A lysine in a surface loop stood at the centre of this site, touched by four residues of the starting nanobody. It belonged to our target, an AsnC/Lrp ligand binding domain-containing transcription regulator from unclassified Candidatus Bathyarchaeota.

Target sequence: MDKALVLLTLEPTSERKVMDKLLTLKGVVEAHFLYGPYDAYVMIEAQTSSAIQELVIEKIRRIEGIGSTMTCFIAD

Starting nanobody: QLQLVESGGGLVQAGGSMRLSCAASGTISDYELGWHRQAPGKQRELVAKIRDRYTYYDDSVKGRFTISRDNTKNTVYLQMNSLKVEDTAVYYCAAGSLDGIDYDYWGQGTQVTVSS

All structures and outcomes here came from computational assessment of the interface, with nothing measured experimentally.

That lysine, target K26, met the binder's E32 from CDR1 and S97, G100 and Y103 from CDR3. CDR2 lay against target L23 to V29 and E45, while CDR3 also reached target M1, Q47 and the helix carrying E54 to K59. Every substitution was in the binder, and each mutant was compared with the best design so far.

## Mutant 1

With Y to K at position 56 and G to A at position 100, the design ranked worse. Alanine kept the backbone hydrogen bond to target K26, so the likelier cost was losing the tyrosine's packing against target L23 and T24.

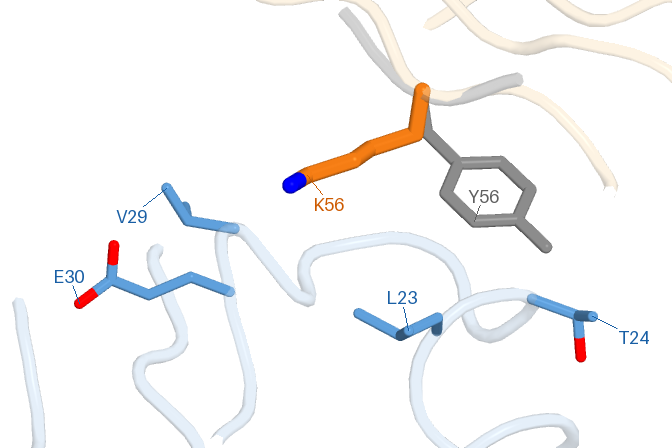
Y to K at position 56, with the old side chain gray, the new one orange, and target residues including L23 and T24 blue. Dashes in these pictures mark polar contacts in a single prediction; only those that persist from model to model count as bonds in the text.

## Mutant 2

G to L at position 96 and L to M at position 98 ranked far worse, leaving no reliable pose. G96 had grazed target K26, and L98 had engaged target M1 and Q47. Crowding at position 96 was plausible but unproven.

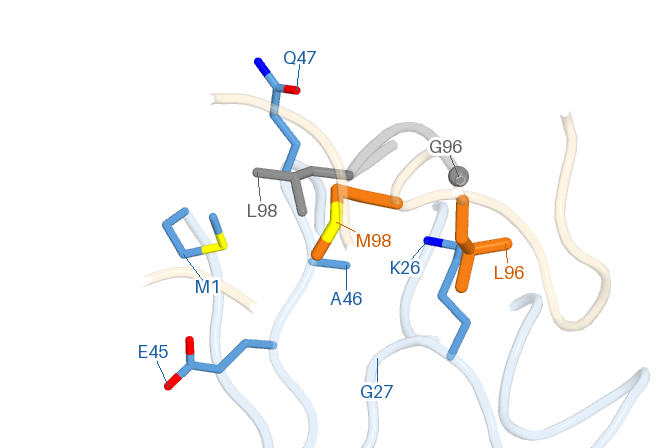
G to L at position 96 and L to M at position 98, overlaid on the earlier pose near target M1, K26 and Q47.

## Mutant 3

Predicted binding was much weaker with E to D at position 32 and I to M at position 101. No convincing complex emerged. E32 had lain against target K26 and hydrogen-bonded to the G27 backbone, perhaps beyond aspartate's reach, though I101's helix contacts were also at stake.

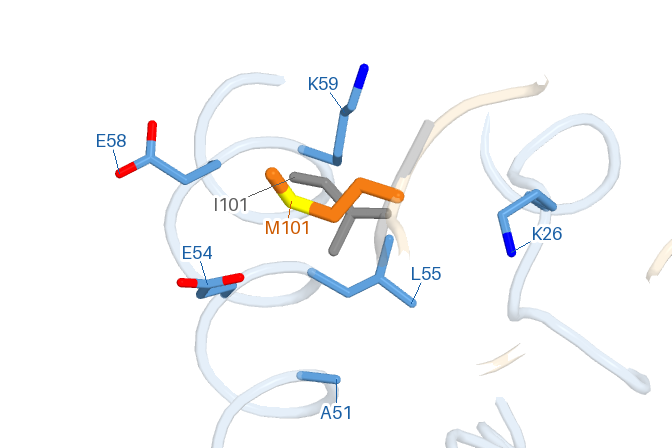
I to M at position 101, beside target E54, L55 and K59.

## Mutant 4

E to Y at position 32 with L to F at position 98 greatly underperformed in silico. The binder could not be placed reliably. Either ring may have been too bulky, one beside target K26, the other beside target M1.

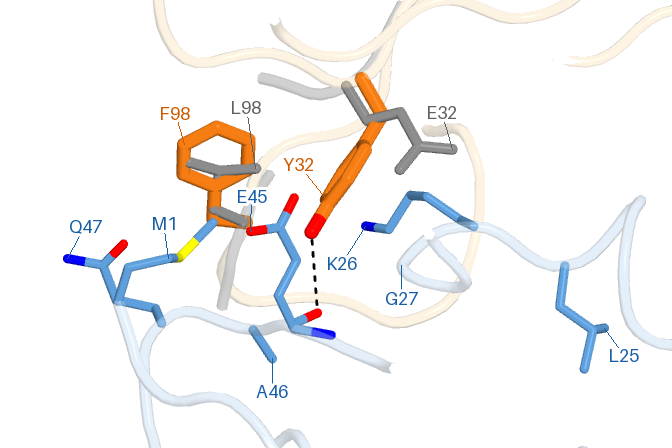
E to Y at position 32 and L to F at position 98, near target M1, K26 and G27.

## Mutant 5

Together, Y to A at position 56 and D to E at position 102 were predicted to be harmful. Glutamate preserved the salt bridge to target K59, whereas alanine only brushed target L23, again suggesting that the ring was missed.

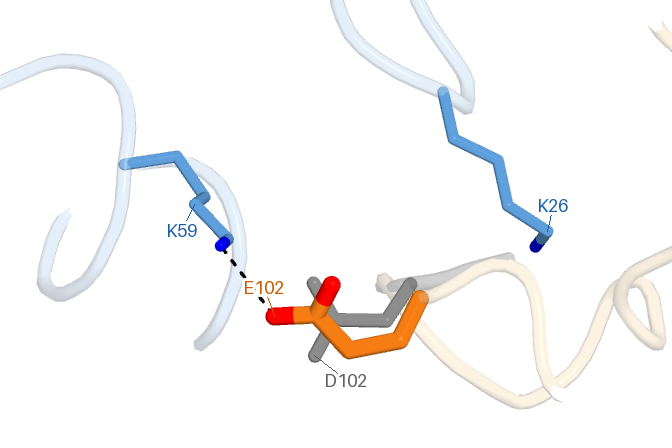
D to E at position 102, with target K26 and K59.

## Mutant 6

R to Q at position 51 with I to Y at position 101 ranked better, and both were carried forward. Glutamine gave up a hydrogen bond to the target E45 backbone but removed a positive charge near target K26. Tyrosine kept isoleucine's contacts with target E54, L55 and K59 and added E58, while binder D102 settled against that lysine. Less repulsion, broader helix coverage or both could have helped.

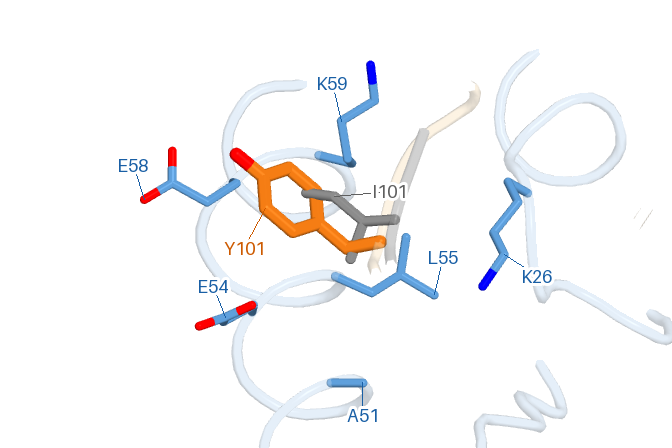
I to Y at position 101, beside target E54, L55, E58 and K59.

## Mutant 7

K to Y at position 49 and Y to K at position 101 made predicted binding far weaker, with no dependable pose. K49 had hydrogen-bonded to the backbone of target L23, L25 and V28. An ammonium group can serve several carbonyls at once, which tyrosine could hardly imitate. The new lysine may also have repelled target K59.

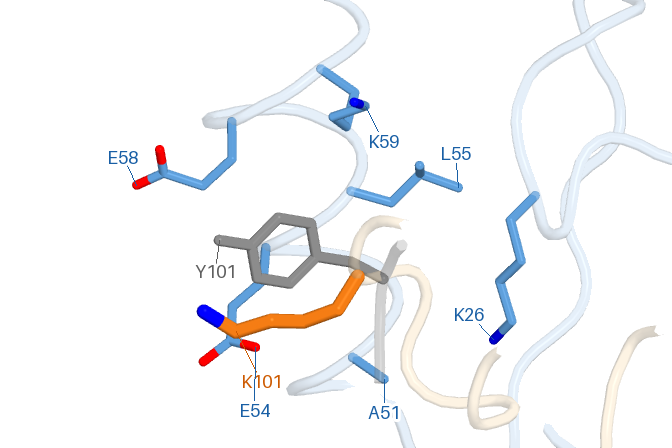
Y to K at position 101, overlaid on the earlier pose near target E58 and K59.

## Mutant 8

The mutant carrying E to H at position 32 and Y to L at position 56 ranked far worse. Its placement was uncertain, possibly because the grips on target K26 and G27 and on L23 and T24 were disturbed together.

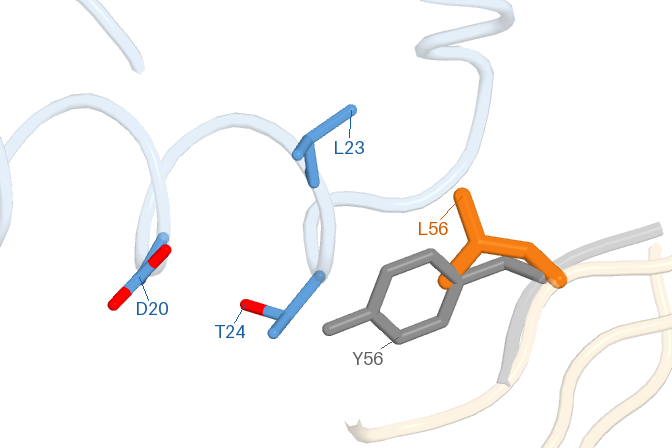
Y to L at position 56, overlaid on the earlier pose near target L23 and T24.

## Mutant 9

R to L at position 53 plus Y to R at position 56 was predicted to be very harmful. Position 53 lost a marginal contact with target E45, and R56 kept target L23 but not T24. These modest changes did not fully explain so large a drop.

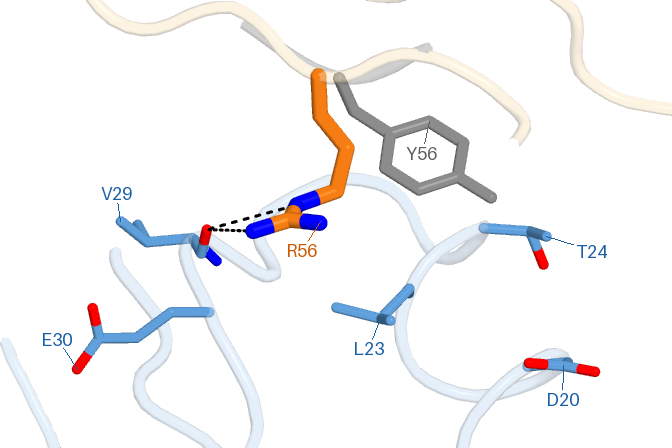
Y to R at position 56, near target L23, T24 and V29.

## Mutant 10

Y to H at position 54 and Y to T at position 56 underperformed badly in silico. Histidine only skimmed target V29, where tyrosine had packed, and threonine abandoned target L23 and T24. New hydrogen bonds, from T56 to the target V29 backbone and binder Q51 to target E45, apparently could not compensate.

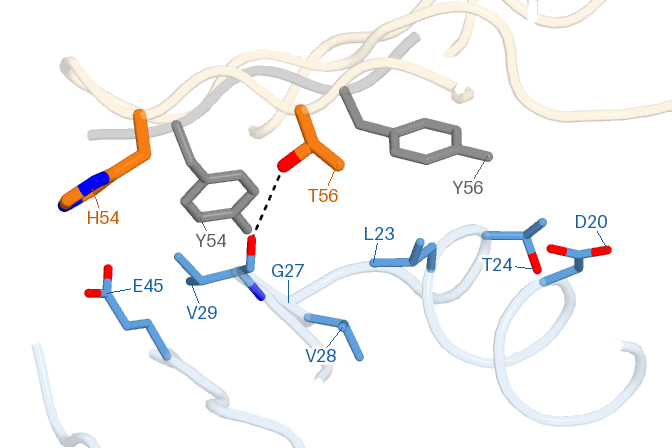
Y to H at position 54 and Y to T at position 56, near target L23, V29 and E45.

## Mutant 11

Combining K to N at position 49 with Y to F at position 54 ranked far worse. No trustworthy pose remained. Phenylalanine still offered a ring for target V29, so suspicion fell on asparagine, probably too short to reach the target backbone as lysine had.

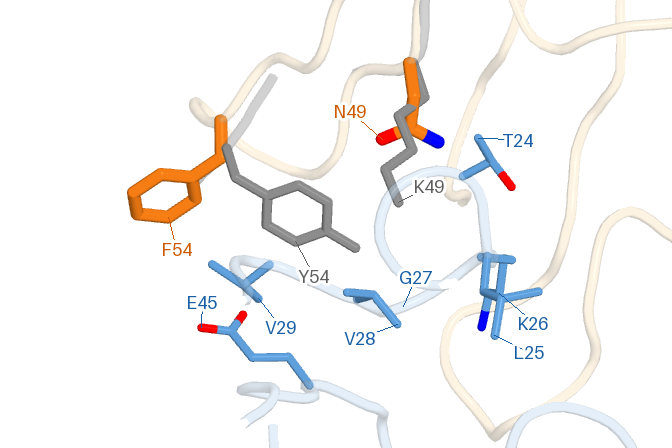
K to N at position 49 and Y to F at position 54, overlaid on the earlier pose near target L25, V28 and V29.

## Mutant 12

After G to L at position 100 and D to K at position 102, predicted binding was much weaker. The complex was unresolved. Charge reversal would have turned the salt bridge with target K59 into repulsion, and leucine may have strained the backbone that bonded to target K26.

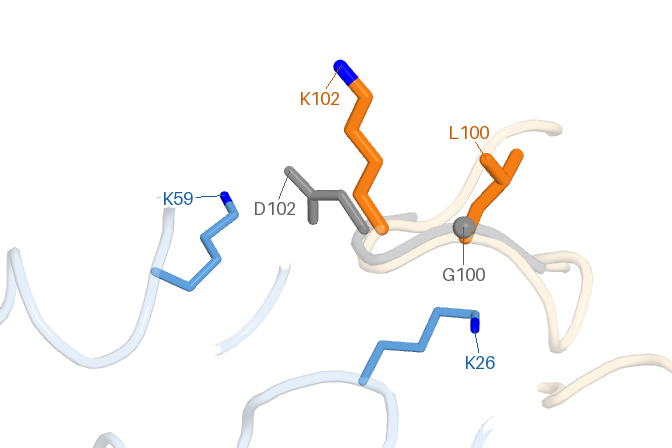
G to L at position 100 and D to K at position 102, with target K26 and K59.

## Mutant 13

Y to F at position 54 with Y to V at position 56 ranked worse. Phenylalanine rested against target V29 and E45, while valine contacted target V29 instead of L23 and T24. Vacating that patch seemed the likelier cost.

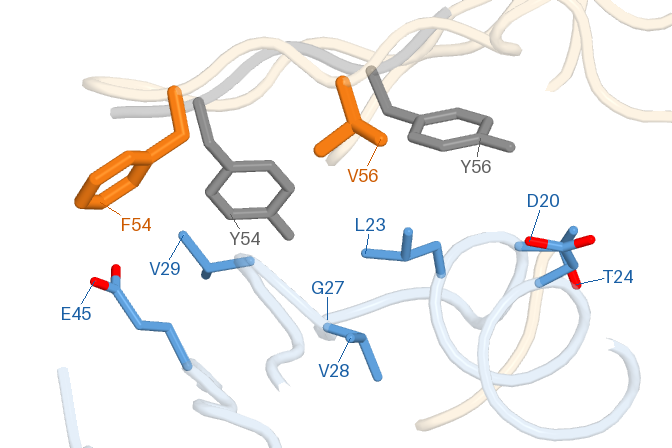
Y to F at position 54 and Y to V at position 56, near target L23, V29 and E45.

## Mutant 14

Y to M at position 101 and D to Q at position 102 were predicted to be strongly harmful. Methionine touched the same helix residues as tyrosine, but glutamine reduced the salt bridge with target K59 to a hydrogen bond. The charge probably mattered, though the ring may have too.

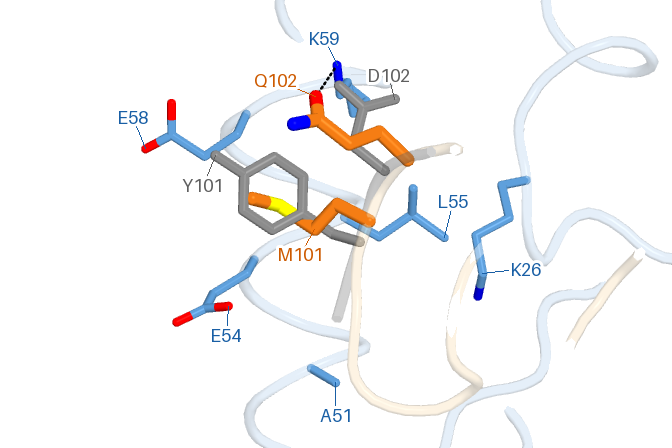
Y to M at position 101 and D to Q at position 102, beside target E58 and K59.

## Mutant 15

With Y to N at position 56 and Y to L at position 103, the design greatly underperformed in silico. Aromatic packing against target L23, T24 and K26 gave way to backbone-mediated hydrogen bonds with target V29 and K26, seemingly a poor exchange. Binder D52 also came near the like-charged target E45.

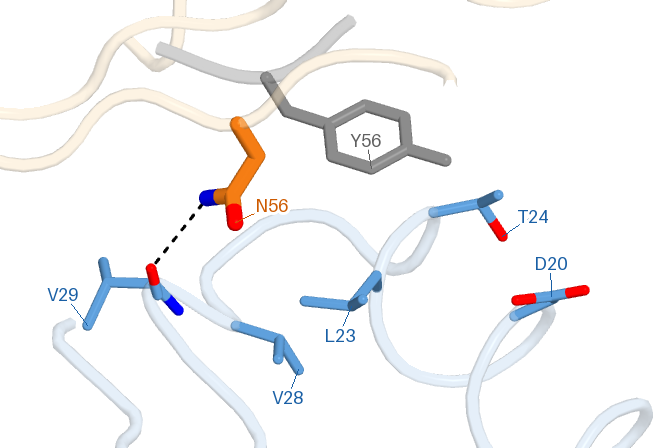
Y to N at position 56, near target L23, T24 and V29.

## Mutant 16

Y to K at position 56 and Y to Q at position 103 ranked far worse, without a credible pose. K56 had been less damaging in the first mutant, which hinted that Y103's ring against target K26 mattered, although the backgrounds differed.

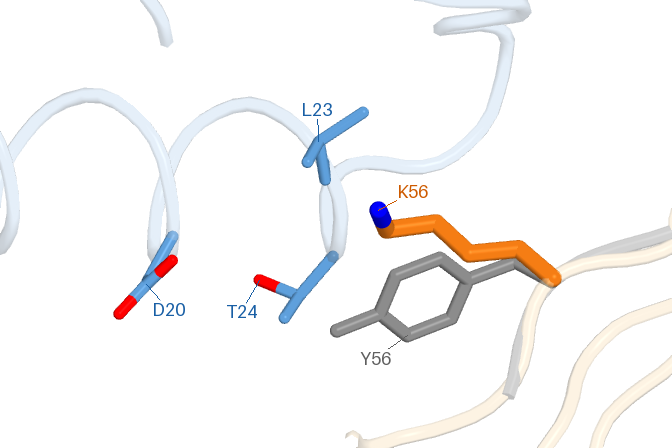
Y to K at position 56, overlaid on the earlier pose near target L23 and T24.

## Mutant 17

K to P at position 49 and D to P at position 99 left predicted binding far weaker. No firm pose was found. Proline could not donate K49's hydrogen bonds, and either proline might have distorted the binder's backbone.

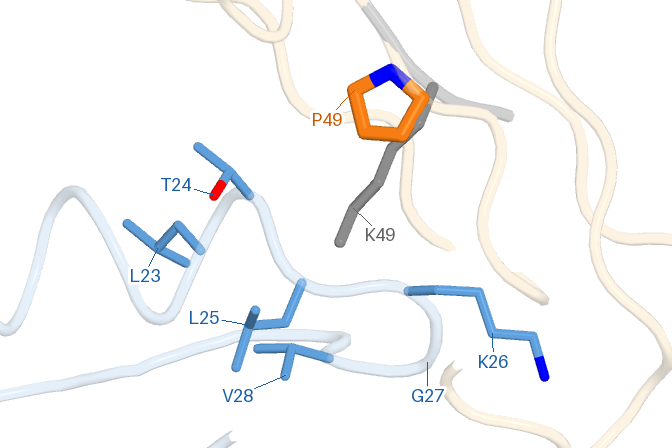
K to P at position 49, overlaid on the earlier pose near target L23, L25 and V28.

## Mutant 18

Y to R at position 54 with D to S at position 99 outperformed the best design so far in silico, and both were kept. Arginine retained the packing against target V29 and added a salt bridge to target E45, a plausible source of the gain, though serine may have contributed. S99 touched target Q47 more lightly than aspartate had, while binder L98 now packed there. Binder Y56 lost its packing against target T24.

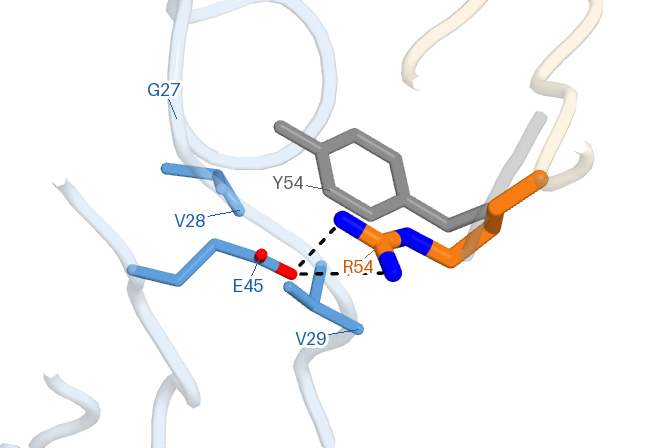
Y to R at position 54, beside target V29 and E45.

## What the target favored

That mutant was the best overall, ranking far better than the start, with a confidently predicted interface. It carried R to Q at position 51, Y to R at position 54, D to S at position 99 and I to Y at position 101.

Final sequence: QLQLVESGGGLVQAGGSMRLSCAASGTISDYELGWHRQAPGKQRELVAKIQDRRTYYDDSVKGRFTISRDNTKNTVYLQMNSLKVEDTAVYYCAAGSLSGYDYDYWGQGTQVTVSS

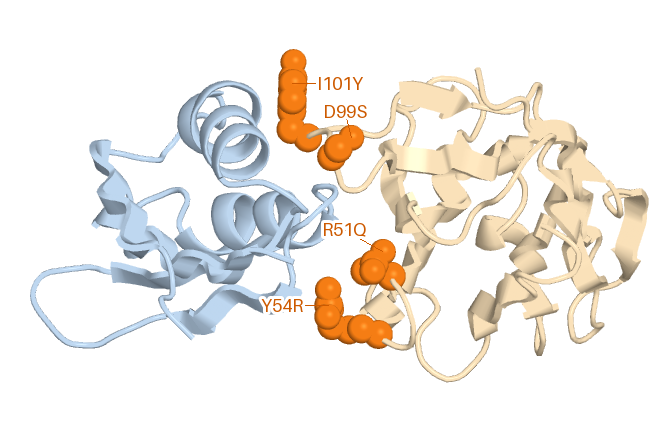
The final complex, with the target pale blue, the binder pale orange and the substituted side chains as orange spheres.

Because substitutions always came in pairs, lessons about single positions remained inferences. Around the target's K26 loop, the predictions favored a binder with lysine at 49 to bond to the backbone, glutamate at 32 and tyrosine at 103 to pack against K26, and leucine at 98 for target M1 and Q47. They favored tyrosine at 56 against target L23, tyrosine at 101 across the helix, and complementary charges: an acid at 102 for target K59 and arginine at 54 for target E45.

They disfavored pairs that put leucine in place of glycine at 96 or 100, removed the charge at 102, or replaced binder E32, K49 or Y56. Above all, they favored adding contacts while keeping the aromatic packing at 56 and 103, rather than trading it for hydrogen bonds.